Side-chain replacements in a minibinder against a bacterial lectin

The target was a lectin from the Terrabacteria group.

Target sequence: MVKMEVSFQGRGRLLGQEITDTGTYWQTIRPGGILYGEGHVLFMTSAGDIVDWVGGGIGRPIGPGYKASYGVWGSAQTSSEKLARLGQVADVLEYEVEEDGSYRWTMWEWIGGGMSAEEAASAR

Starting binder sequence: MTRDEALEIALDMYRSLKSKGVDVEMFEDDDGEIWVRIYGPDDDPNGRYSWQTYRILYDEDDDDDD

All structures were generated by modelling, and the effects on binding were predicted from them rather than measured.

(1) The first variant, W51F+I56M, altered the third strand of the starting design, which served as the initial reference. Binder W51 lay against target S7, F8 and Q9 and shared a backbone hydrogen bond with Q9, while binder I56 touched target M4. The variant was predicted to bind less strongly and was dropped. It could not be placed reliably on the target, so its contacts were unknown. Either the smaller ring or the more flexible methionine may have loosened the fit along the strand.

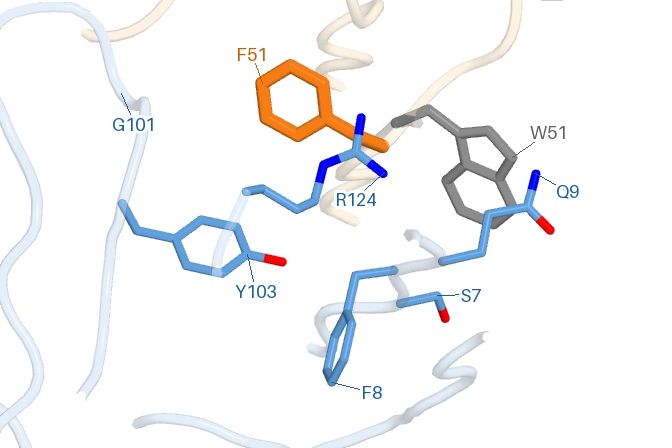
W51F is shown near target S7, F8 and Q9, with the old side chain in gray, the new one in orange and target residues in blue. In every panel, a dashed line is a polar contact in that particular model; the text follows the consensus of the predictions, so the two can differ.

(2) Y49D+W51Y replaced the same tryptophan together with binder Y49, a loop residue resting on target Q9 and G10. For binding, the pair was predicted to be detrimental, and the reference stood. No dependable bound arrangement emerged. Both variants with a smaller ring at position 51 had lost ground, which suggested a preference for tryptophan, although a second replacement could have been responsible each time.

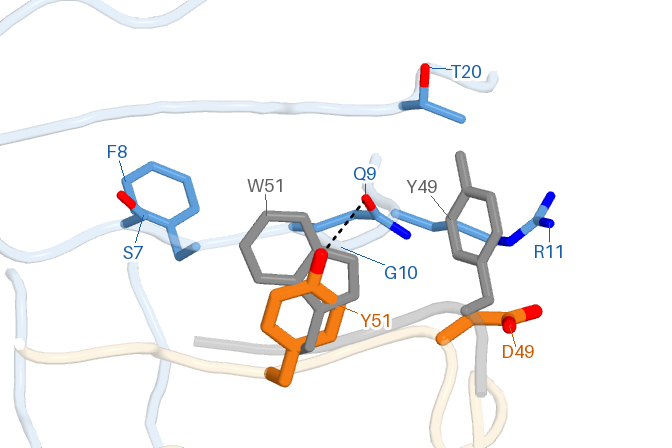
W51Y and Y49D are shown with target S7, F8, Q9, G10 and R11.

(3) D42E+Y49F lengthened a binder loop aspartate that had no stable target contact and removed the hydroxyl from the tyrosine beside target Q9 and G10. As modelled, this variant engaged the target about as strongly as the reference did, and it was not kept. Binder E42 found no lasting partner, while F49 leaned on target R11. The tyrosine hydroxyl therefore seemed dispensable.

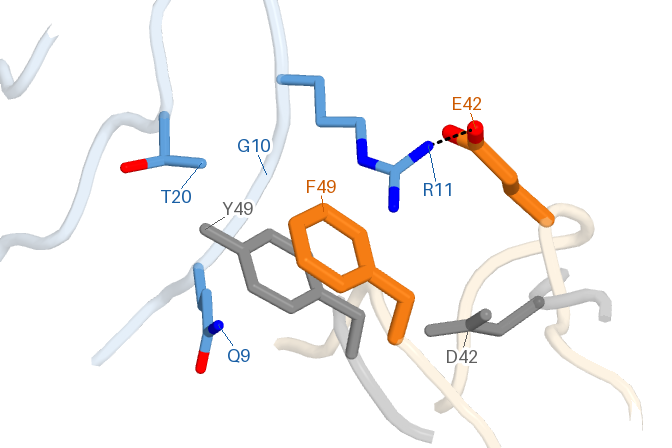
Y49F and D42E are shown in a view containing target Q9, G10 and R11.

(4) M1H+I56R put polar side chains in place of binder M1, which touched target V2, and binder I56, which touched target M4. The variant was predicted to bind more weakly and was set aside. Its position on the target was uncertain. A charged arginine would plausibly be a poor neighbor for the nonpolar target methionine, but its effect could not be separated from that of the histidine.

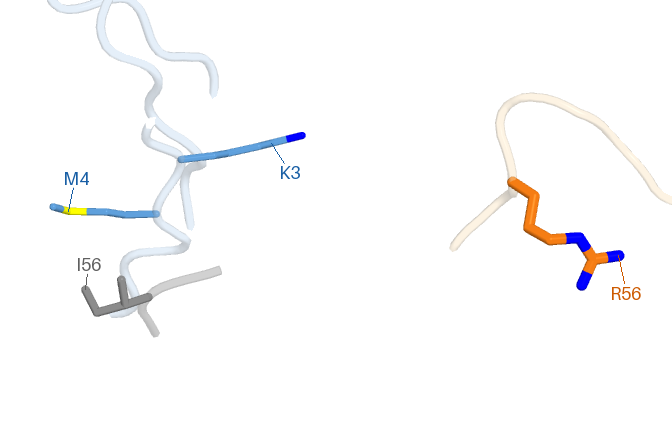
I56R is shown near target K3 and M4, with the variant superimposed on the reference pose.

(5) Y54M exchanged the tyrosine in the binder's third strand that covered target M4 and V6. The replacement was computed to be detrimental to binding, so tyrosine stayed. Modelling gave no trustworthy complex, but the loss could be assigned to this position alone. Nonpolar character was apparently not enough, and a broad, rigid ring may have covered these target side chains better than a flexible chain could.

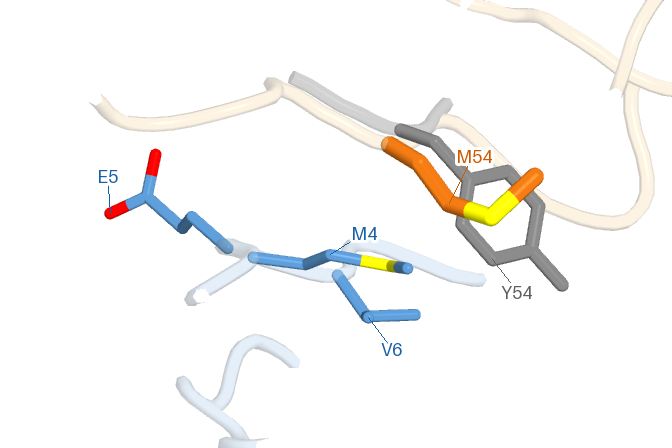
Y54M is shown with target M4, E5 and V6.

(6) Q52R replaced a glutamine in the same strand that contacted target F8 and Y103 and hydrogen-bonded to the backbone of target G101. The variant was predicted to engage the target more strongly than the reference did, and it became the new reference. Binder R52 lay along target V6, V97 and G101 and formed hydrogen bonds with target Y25 and Y95. Its greater reach likely explained the gain: the aliphatic stem could rest on the valines while the guanidinium group met the tyrosine hydroxyls.

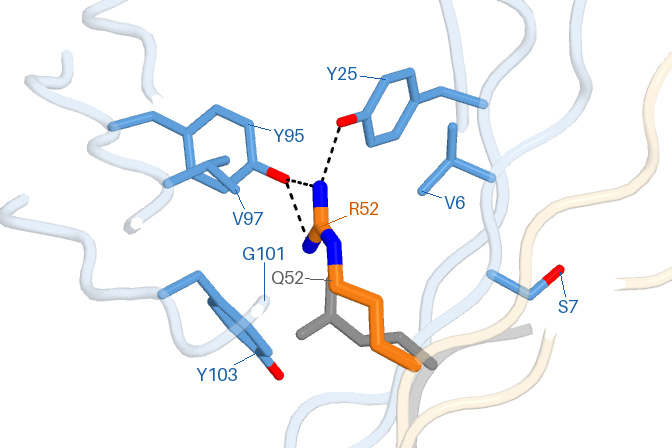
Q52R is shown among target V6, Y25, Y95, V97 and G101.

(7) With R52 in place, K20R+Y54L altered a lysine in the binder's first helix, which lay against target E99, and the tyrosine over target M4 and V6. The variant was computed to bind far less strongly and was discarded. No reliable binding geometry was found. The result agreed with the need for a ring suggested by Y54M, though the bulkier charged group at position 20 may also have contributed.

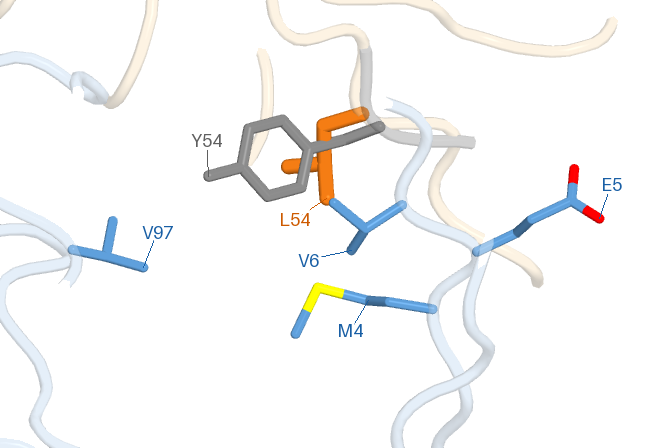
Y54L is shown with target M4, E5, V6 and V97.

(8) R48K changed a binder loop residue whose backbone was hydrogen-bonded to that of target R11. In terms of predicted binding, the replacement was neutral, and R48 was retained. Lysine made the same hydrogen bond, as was reasonable for an interaction between main-chain atoms, and it also preserved the positive charge.

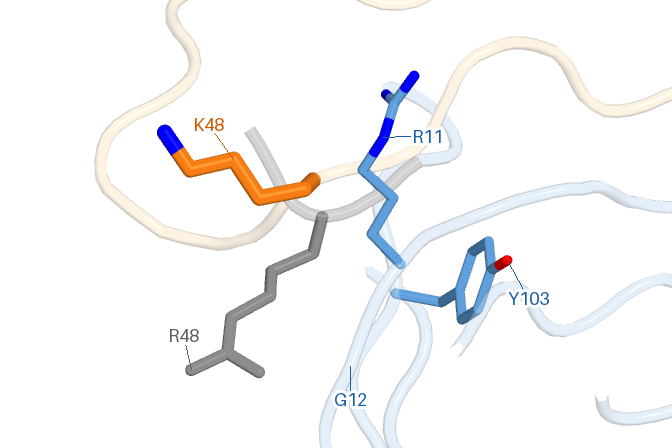
R48K is shown near target R11, G12 and Y103.

(9) D42E was next made alone, at the binder loop position that still lacked a persistent target contact. The modelled variant engaged the target about as strongly as the reference did and was not carried forward. E42 likewise made no steady contact. Elsewhere, binder L57 came to touch target W26, without evident benefit. Exchanging one acid for another outside the contact surface seemed to matter little.

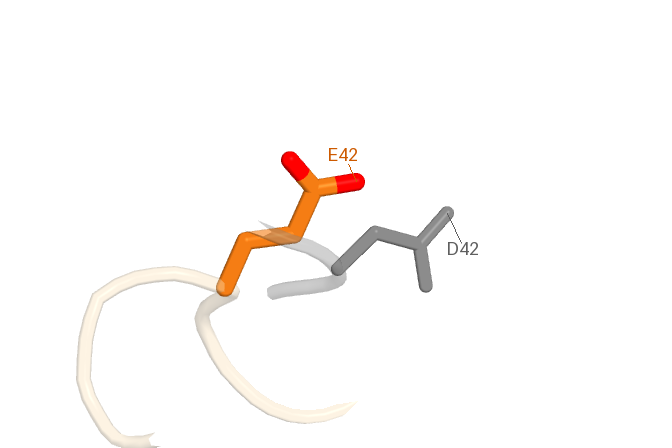
D42E is shown with no target residue near enough to be drawn.

(10) L17Y placed an aromatic ring in the binder's first helix, where leucine had touched target D100. The variant was predicted to bind more strongly, and it became the reference. Y17 extended over both D100 and G101 of the target, while binder R52 gave up its packing against G101. Binder D12 also gained a hydrogen bond to target Y66, and binder S16 came against that same residue. Glycine leaves its backbone accessible to a flat ring, so the gain may have come from this wider coverage, from better seating of the helix, or from both.

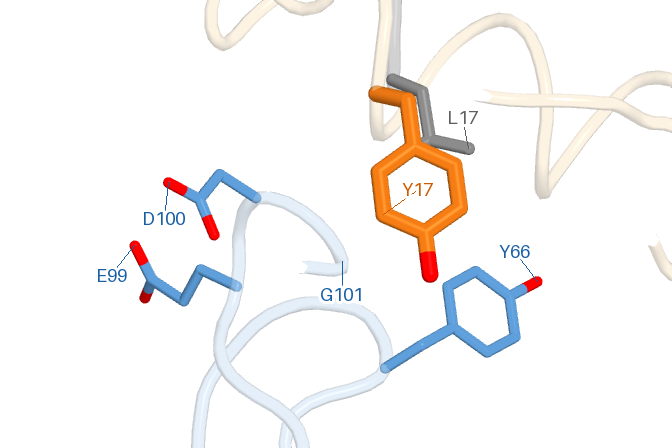
L17Y is shown with target Y66, E99, D100 and G101.

(11) S16W greatly enlarged the binder helix residue adjoining target Y66. Its computed effect on binding was neutral, and the reference was unchanged. W16 spread across target P64, G65 and Y66 and hydrogen-bonded to the backbone of target E99, and binder Y17 also reached Y66. However, the hydrogen bond from binder D12 to target Y66 disappeared, as did the packing of binder K20 against target E99. The large ring apparently traded existing interactions for others of similar worth.

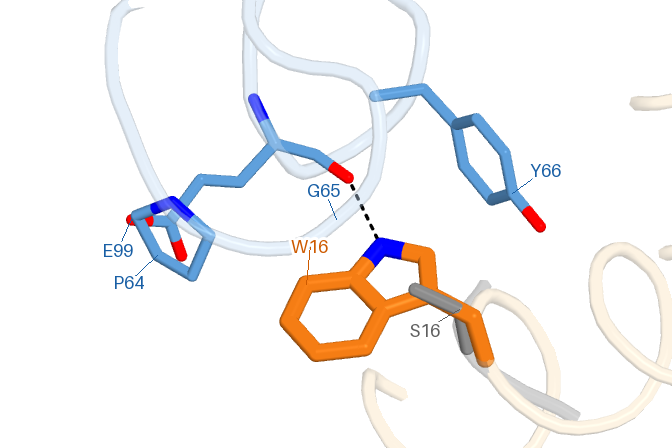
S16W is shown with target P64, G65, Y66 and E99.

(12) Y17N substituted a short amide for the binder ring lying over target D100 and G101. The variant was predicted to engage the target far less strongly than the reference did and was rejected. It had no well-defined placement from which to read contacts. Asparagine offers much less nonpolar surface than tyrosine or leucine and is poorly suited to helices, so both packing and helix stability may have suffered.

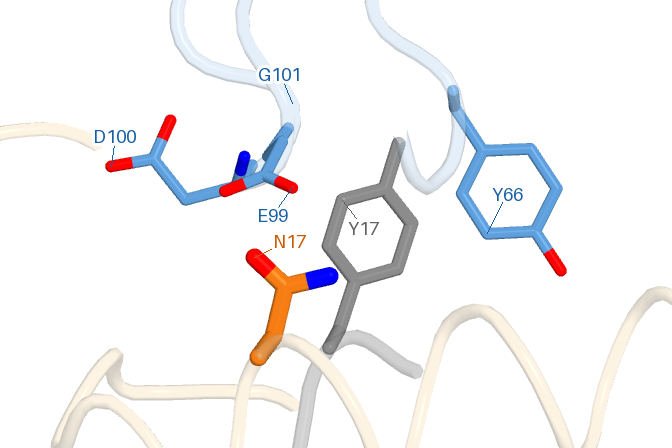
Y17N is shown near target Y66, E99, D100 and G101.

(13) S16T+I38L made conservative changes at binder S16, next to target Y66, and at binder I38, a second-strand residue touching target G101. The variant was computed to bind more strongly and was adopted as the reference. T16 kept the contact with target Y66, which binder Y17 now shared, while L38 only grazed target D100 and G101. The added methyl group may have improved the fit around Y66, or leucine may have allowed the helix to settle differently. Neither replacement was examined alone, so the credit belonged to the pair.

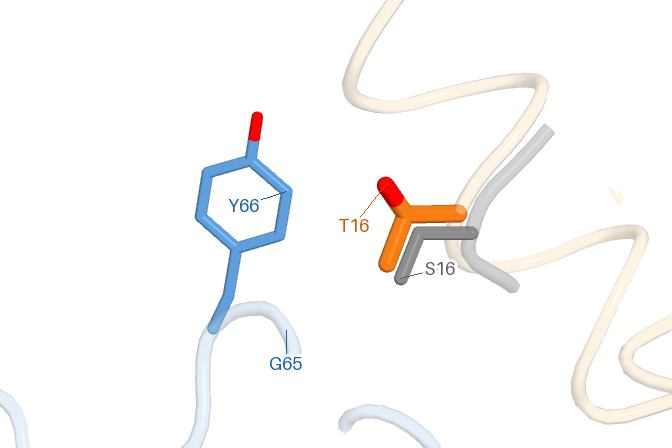
S16T is shown beside target G65 and Y66.

(14) R52Q+L57F restored glutamine where binder R52 had bonded to target Y25 and Y95 and lain against V97 and G101. It also enlarged binder L57, which met target K3 through packing and a backbone hydrogen bond. The combination was predicted to be detrimental to binding and was not kept. Q52 made only a hydrogen bond to the backbone of target G101, whereas F57 preserved the K3 interactions and added target M4 and E5. Given the earlier result for Q52R alone, loss of the arginine was the likelier cause.

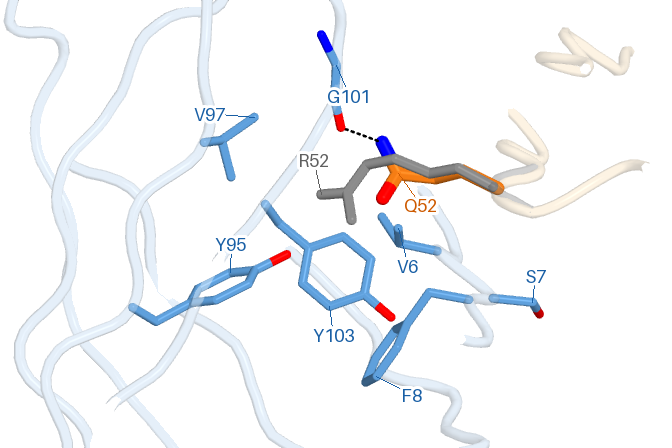
R52Q is shown among target V6, F8, Y95, V97, G101 and Y103.

(15) Y17L+D65P returned leucine to the binder position spanning target Y66, D100 and G101, and put proline in the binder's tail, where D65 had no regular partner. As modelled, the variant engaged the target about as strongly as the reference did, and the reference stood. L17 touched only target D100, P65 made no lasting contact, and binder R52 gained a hydrogen bond to the backbone of target G101. The contacts did not fully explain why the earlier advantage of tyrosine was not seen. The new bond, the proline or the presence of T16 and L38 might have compensated.

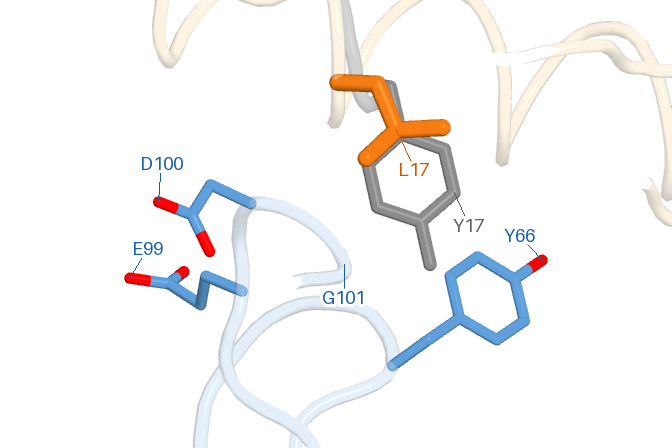
Y17L is shown with target Y66, E99, D100 and G101.

(16) M1G+S50E removed the binder side chain resting on target V2 and introduced an acid at binder S50, a loop residue that only brushed target Q9. The variant was predicted to bind less strongly and was dropped. Binder G1 formed a backbone hydrogen bond with target M1, and binder E50 made one to target Q9, but the packing of binder position 1 on target V2 and of binder Y17 on target Y66 was lost. Hydrogen bonds in flexible loops may have been poor compensation for that packing, although the blame could not be assigned to either replacement.

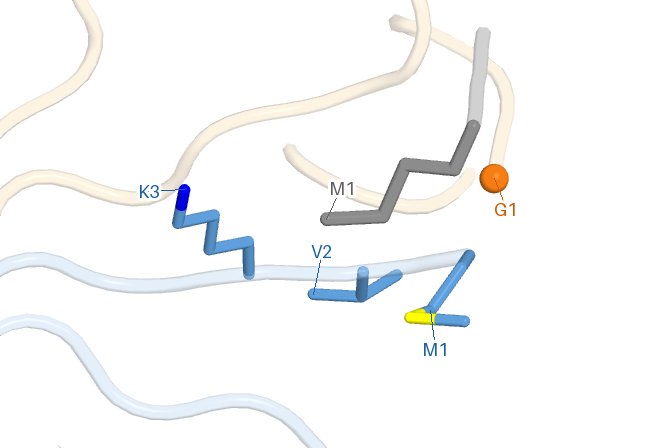
M1G in the binder is shown near target M1, V2 and K3.

The best design overall was variant 13, which carried S16T+L17Y+I38L+Q52R. It had a confidently modelled interface and was predicted to bind far more strongly than the starting design.

Final binder sequence: MTRDEALEIALDMYRTYKSKGVDVEMFEDDDGEIWVRLYGPDDDPNGRYSWRTYRILYDEDDDDDD

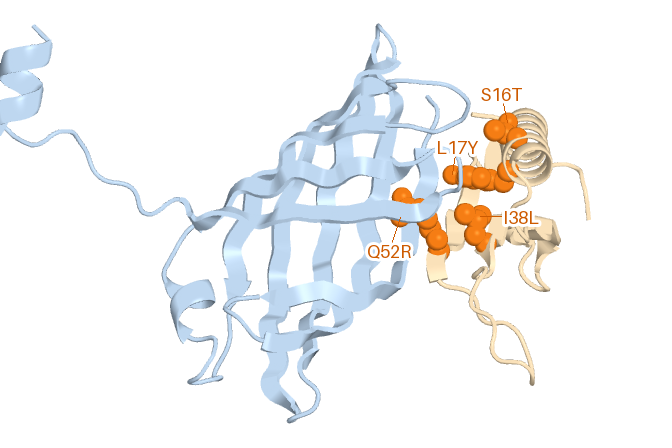
The whole final complex is shown with the target in pale blue, the binder in pale orange and the side chains that differ from the start as orange spheres.

The predictions favored a binder whose third strand paired with the target's first, through backbone hydrogen bonds from binder W51, T53, R55 and L57 to target Q9, S7, E5 and K3, respectively. The clearest side-chain preferences on that strand were for arginine at 52, reaching target Y25 and Y95, and for tyrosine at 54, covering target M4 and V6. Keeping binder W51, I56 and M1 was also favored, though only on the evidence of paired replacements.

The binder's first helix supplied the other main surface, facing target Y66 and E99 to G101. There the predictions favored a sizable packing residue at 17, with tyrosine ahead of leucine in one setting and about level in another. Threonine at 16 was favored in combination with leucine at 38, and binder K20 formed a salt bridge with target E99 in the final model. The changes to avoid, by these predictions, were a small polar residue such as asparagine at 17, aliphatic residues at 54, a return to glutamine at 52 and possibly a charge at 56. Conservative changes at binder loop positions 42, 48 and 49 brought no expected gain in binding, and neither did extra bulk at 16 that displaced other contacts.